# Single replacements in a minibinder against Mycoplasmopsis pulmonis thioredoxin

Target, thioredoxin from Mycoplasmopsis pulmonis: METLLWKDAREKIKKGVNFVEFAAPWCPDCVMMKPVIEQVEQEIKNLNLPVNFYHVNADESGMFRKADAEVAVLRIPTHYIVKDGKQVFIGYEYFPKHILVEKIKELFK

Starting minibinder, 87 residues: MNAYEGEIRLYRYMKRVMRRYERQLSARDMMEITRDMLEMFELLDGRDERRYERSFRELVRRHPRLRPMIEEIRRELERIIREMRAA

Backbone model:
């Protein structure tokens, strides 16, 4: 999973299906969730689905807890799924692997 | 209670327990134990008791000082599975 500054990620997610994980190293939920997101990435790759996975530091993004921000990063980790620059899903904190995998698969039906 | 609800309950329990042990836990420990406990949950839900027990022993071998914490989480894992099966 590639780590990007938000300014770079926001350009890359304008095309295709993208999964963006907003997190921070001080966040215990983000630490615990990291292996789950890595498994999600691996399962999507095993299915040969063309999805890019990016990690963005929530503090560096300038969007954490900002009501007017471009992406609603209200709690972390934030799981942000974008198709061709348009939000198709946003979720917070813990999600089981299978739930995130199914939400991604729905975009290719 | 379905498996997704059981998994969320296990995660929340792990979070509470790990908070109590935070001075003994590195970020790497948290990641490895979370991964392995979630895998153990899937194994026991699928009734693969041999791999479940082996995974427990391997996790404790890698983290001997955290055995009390791992056993606390294992007890809740087994309680969740019992409740799922009783429904």
């Amino acid at each position: 999973m590639e780590t990007l500054l938000w300014k770079d990620a926001r350009e890359k997610i304008k095309k295709g299906v993208n999964f963006v994980e907003f997190a921070a190293p001080w966040c215990p939920d983000c630490v615990m969730m990291k292996p789950v997101i890595e498994q999600v990435e691996q399962e999507i790759k095993n299915l040969n689905l063309p999805v890019n996975f990016y990690h963005v530091n929530a503090d560096e993004s300038g969007m954490f807890r900002k009501a007017d921000a471009e992406v609603a990063v209200l709690r972390i980790p934030t799981h942000y799924i974008v198709k061709d620059g348009k939000q198709v899903f946003i979720g917070y904190e813990y999600f089981p692997k299978h739930i995130l995998v199914e939400k991604i698969k729905e975009l290719f039906k | 209670m379905n498996a997704y609800e059981g998994e969320i309950r296990l995660y929340r329990y792990m979070k509470r327990v790990m908070r109590r042990y935070e001075r003994q836990l590195s970020a790497r420990d948290m990641m490895e134990i979370t991964r392995d406990m979630l895998e153990m949950f899937e194994l026991l839900d699928g009734r693969d008791e041999r791999r479940y027990e082996r995974s427990f022993r391997e996790l404790v071998r890698r983290h001997p000082r955290l055995r009390p914490m791992i056993e606390e989480i294992r007890r809740e894992l087994e309680r969740i599975i019992r409740e799922m099966r009783a429904a």

The site comprised the target's helical residues P28, D29, V31, M32, K34, P35, V36, E38 and Q39, loop residues Y94 and P96, and a further helical stretch, K97 to I99. All structures and changes in binding described here came from computation, and none was measured.

On binder helix 1, Y4 lay against target H98 and I99, while E7 and I8 covered target Y94 and P96. Binder Y11, K15 and M18 gathered around target M32, with Y11 and K15 also reaching target D29. On helix 2, M30, M31, T34 and R35 met the target between P28 and P35, and E42 paired with target K97.

Each variant was made from, and compared with, the parent sequence, meaning the best design up to that point.

## E7W

The E7W variant ranked far worse than the parent sequence. Binder E7 had hydrogen-bonded to target Y94 and rested against both Y94 and P96. With tryptophan there, no reliable binding pose emerged. Losing the carboxylate and adding a bulky ring could both have contributed.

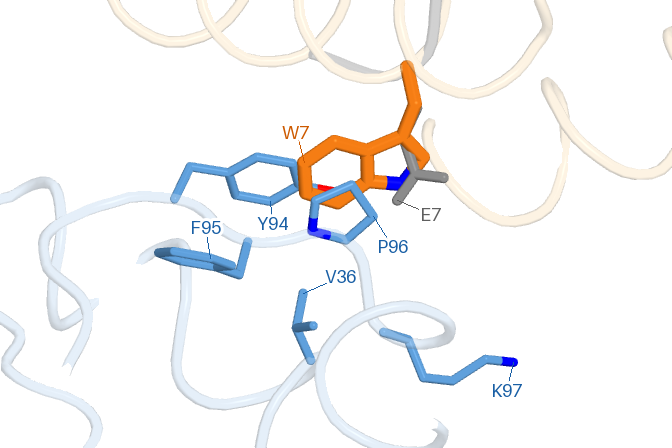
Binder E7W laid onto the parent's pose, with the old side chain gray, the new one orange, and target V36, Y94, F95, P96 and K97 blue. Only one of the repeated predictions is pictured each time, with dashes for its possible hydrogen bonds; only those that persist from model to model count as bonds in the text.

## Y11H

Histidine at binder position 11 gave a much worse ranking. The tyrosine had hydrogen-bonded to target D29 while its ring lay against target M32 and Y94, linking the two parts of the site. The variant could not be placed with confidence. A shorter, more polar ring probably neither reached D29 nor suited the hydrophobic surface beside it.

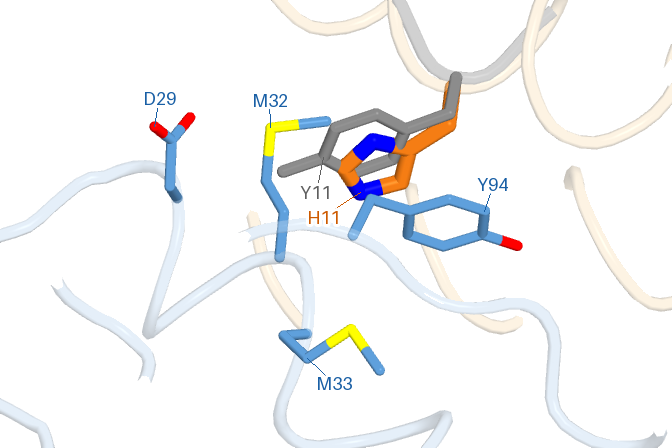
Binder Y11H with target D29, M32, M33 and Y94.

## E7V

With E7V, the design ranked far worse. The modelled complex became uncertain, leaving no new contacts to interpret. Valine cannot reproduce glutamate's hydrogen bond to target Y94, and its short, β-branched side chain is less favorable in a helix. Either drawback may have mattered.

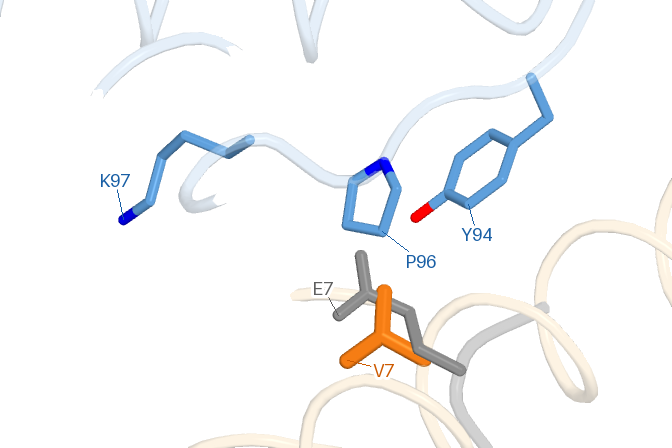
Binder E7V beside target Y94, P96 and K97.

## Y4F

Replacing binder Y4 with phenylalanine made the ranking worse. Tyrosine had touched target H98 and I99, whereas phenylalanine kept only I99. Since the side chains differ by a hydroxyl alone, that group likely helped the residue reach the polar H98.

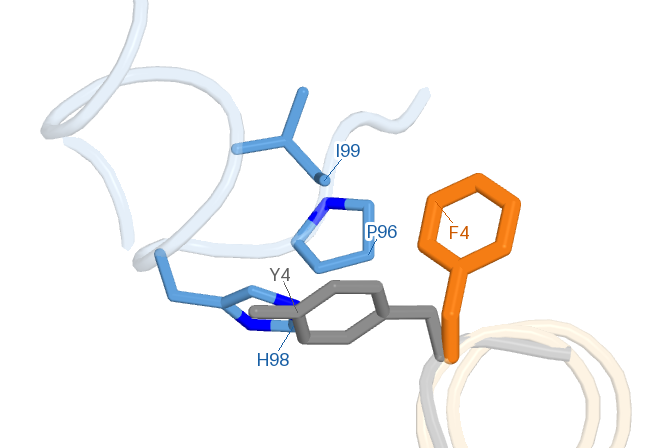
Binder Y4F near target P96, H98 and I99.

## M30L

M30L ranked far worse. On binder helix 2, methionine had nestled against target P28, V31 and M32, and the leucine variant had no dependable pose. Both side chains are hydrophobic, so shape was the likelier cause: a flexible, unbranched methionine can follow a surface that a forked leucine cannot.

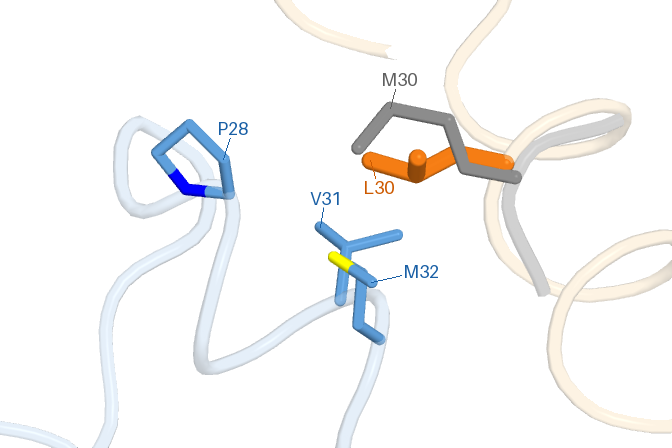
Binder M30L with target P28, V31 and M32.

## E7K

Lysine in place of binder E7 also ranked much worse. The parent's contacts with target Y94 and P96 gave way to an uncertain arrangement. The replacement removed a hydrogen-bond acceptor and may have brought an unfavorable positive charge near target K97.

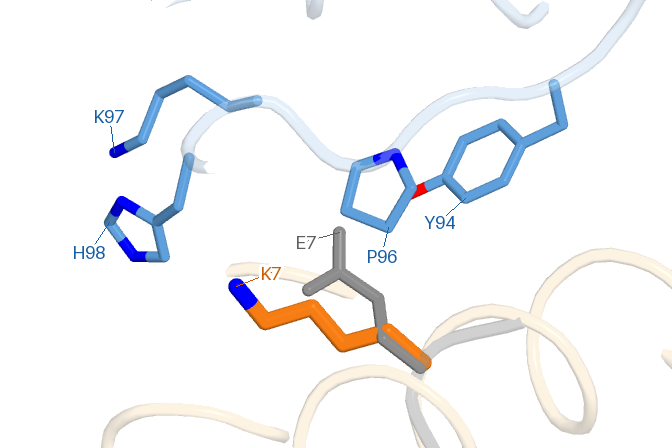
Binder E7K laid onto the parent's pose, with target Y94, P96, K97 and H98.

## E42P

The ranking was worse for E42P. Binder E42 had formed a salt bridge with target K97, while proline made no persistent contact with the target. A hydrogen bond appeared between binder E39 and target Q39 but evidently did not compensate. Proline also lacks the backbone NH that helices rely on, so distortion of helix 2 may have added to the loss of the charge pair.

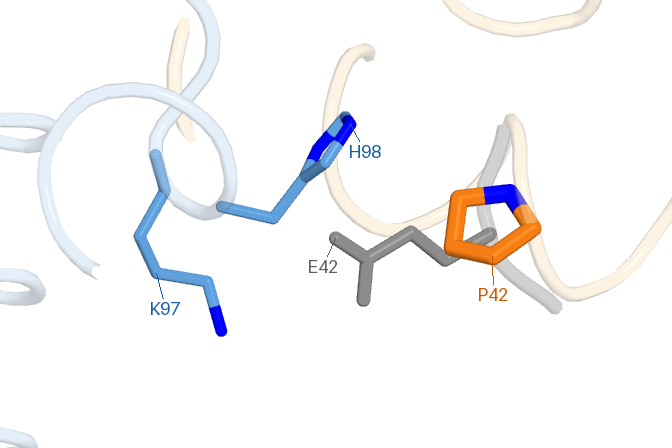
Binder E42P beside target K97 and H98.

## L38Y

The variant carrying L38Y ranked far worse. Binder L38 had only grazed target V36 and Y94, and with tyrosine the binder found no convincing placement. The light contact apparently did not mean there was room for a large ring with a polar tip.

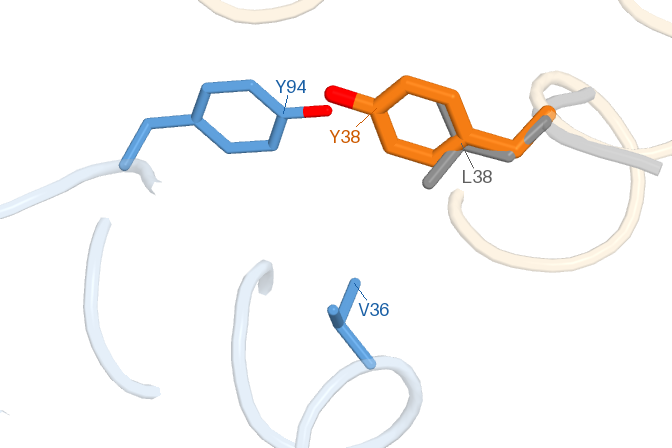
Binder L38Y with target V36 and Y94.

## K15Y

K15Y left the design ranked much worse than the parent sequence. Binder K15 had lain along target D29 and M32, forming a salt bridge with D29. The variant's pose was too uncertain to read. Tyrosine offers packing surface but no positive charge, which suggested that the salt bridge mattered, although the ring's bulk could also have interfered.

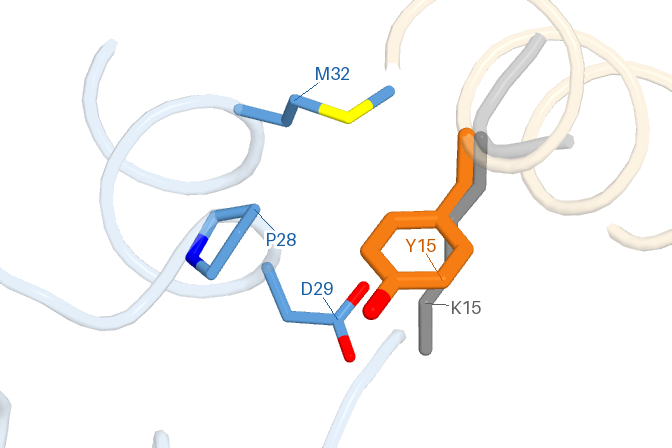
Binder K15Y near target P28, D29 and M32.

## L38F

Phenylalanine at binder position 38 ranked worse. It made fuller contact with target V36 and Y94 than leucine had, and binder Y4 and T34 gained contacts with target P96 and P35, respectively. However, binder E7 lost its hydrogen bond to target Y94, and binder I8 lost touch with P96.

The added packing seemed to come at the cost of more valuable interactions. The setback was smaller than with tyrosine, whose hydroxyl may have been harder still to accommodate.

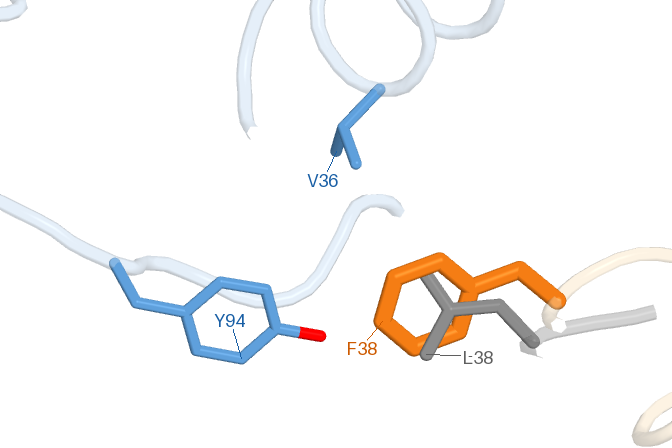
Binder L38F with target V36 and Y94.

## E7Q

E7Q produced a far worse ranking. No trustworthy pose replaced the parent's arrangement around target Y94 and P96. Glutamine is close to glutamate in size and can still form hydrogen bonds, but it is neutral. Together with the tryptophan, valine and lysine variants, this pointed to a need for the charged carboxylate itself.

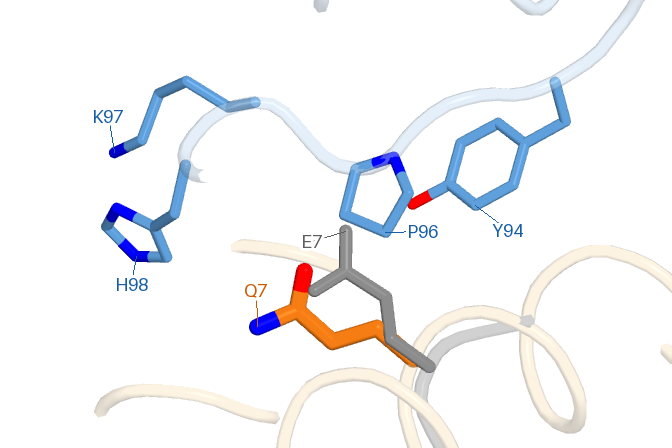
Binder E7Q beside target Y94, P96, K97 and H98.

## Y11M

When binder Y11 became methionine, the design ranked worse. Methionine kept the packing against target M32 and Y94 but lost the hydrogen bond to target D29. On helix 2, binder A27 gained contact with target V31 as binder M30 lost it, and binder T34 reached target P35.

The penalty was milder than with histidine. A plausible reading was that hydrophobic packing at position 11 held the pose, and the tyrosine hydroxyl added to it.

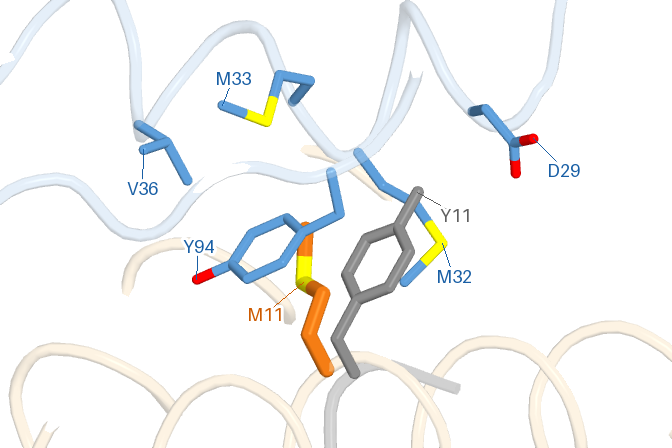
Binder Y11M with target D29, M32, M33, V36 and Y94.

## A27I

The A27I replacement ranked far worse. Binder A27 had just brushed target V31, and the isoleucine variant yielded no well-defined complex. As at position 38, a larger side chain may have crowded a place where the two proteins already sat close together.

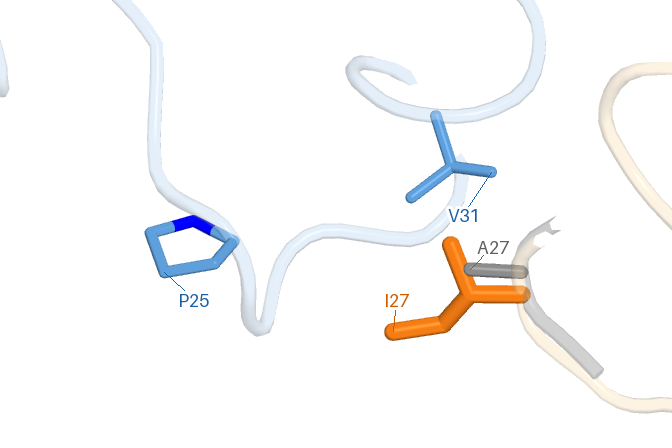
Binder A27I near target P25 and V31.

## K15E

Reversing the charge with K15E gave a much worse ranking. Where binder K15 had paired with target D29 and leaned on target M32, no contacts could now be assigned reliably. Glutamate would be expected to repel D29. This variant and K15Y both fitted a preference for positive charge here.

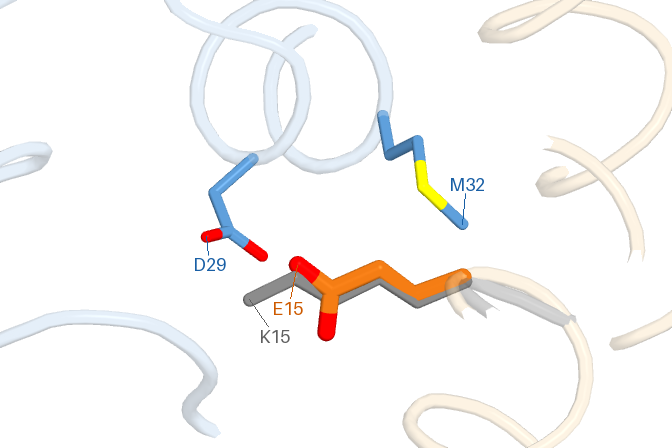
Binder K15E laid onto the parent's pose, with target D29 and M32.

## E32D

E32D ranked far better, and the variant became the parent sequence. Neither glutamate nor aspartate at this position on binder helix 2 made a lasting contact with the target, so the contacts did not explain the gain. Shortening the side chain while keeping its charge might have altered interactions within the binder, but that remained conjecture.

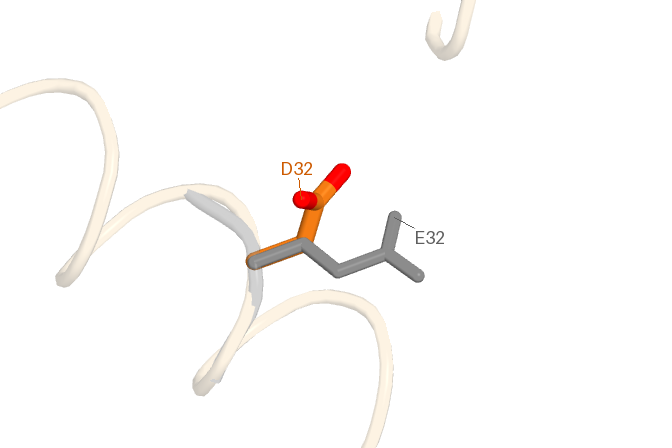
Binder E32D, with no target residue close enough to be drawn.

## M31E

Added to the parent sequence carrying E32D, M31E ranked better and was kept. Binder M31 had rested against target V31, K34 and P35. Glutamate preserved those contacts and added a salt bridge with K34, while binder T34 gained contact with target P35. Its methylene groups probably supplied the packing as its carboxylate met a charge that methionine could not complement. This replacement was only examined alongside E32D.

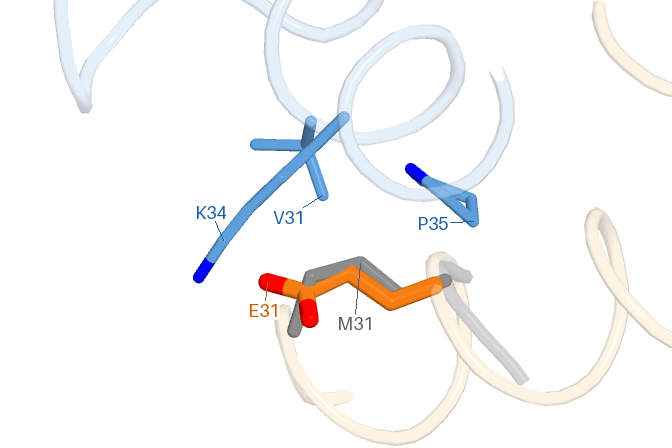
Binder M31E with target V31, K34 and P35.

## The final design: E32D and M31E

The best design overall carried E32D and M31E and ranked far better than the start.

Final sequence: MNAYEGEIRLYRYMKRVMRRYERQLSARDMEDITRDMLEMFELLDGRDERRYERSFRELVRRHPRLRPMIEEIRRELERIIREMRAA

Its interface was predicted with confidence and retained the starting contacts. Beyond the gains seen with M31E, binder A27 now packed against target V31, binder R35 formed a salt bridge with target E38, and binder E42 hydrogen-bonded to target H98. These further contacts could not be credited to either replacement alone.

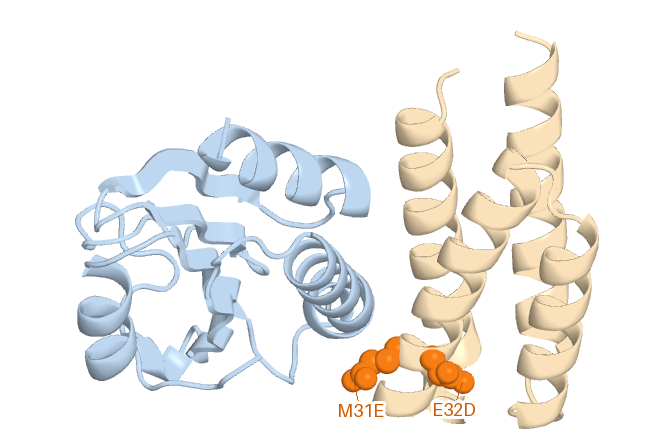
The whole final complex, with the target pale blue, the binder pale orange, and the side chains changed by M31E and E32D as orange spheres.

## What this target wants from a binder

The predictions favored close hydrophobic packing around target M32 and across Y94 and P96. Binder Y11 spanned both regions, and tyrosine did best of the residues tried there, probably because it combined packing with a hydrogen bond to target D29. Binder position 30 preferred methionine to leucine, and position 4 preferred tyrosine to phenylalanine. Binder I8, M18, T34 and R35 also lined the interface but were never varied.

Around that core, the predictions favored matched polar partners: binder E7 for target Y94, binder K15 for target D29, binder E31 for target K34, and binder E42 for target K97. They also favored aspartate over glutamate at binder position 32, for reasons the contacts did not reveal.

The changes to avoid, as modelled, were removing the carboxylate at binder position 7, losing the positive charge at 15, placing proline at 42, and adding bulk at 27 or 38. Among residues touching the target, the only replacement that improved predicted binding kept the existing packing and added a complementary charge.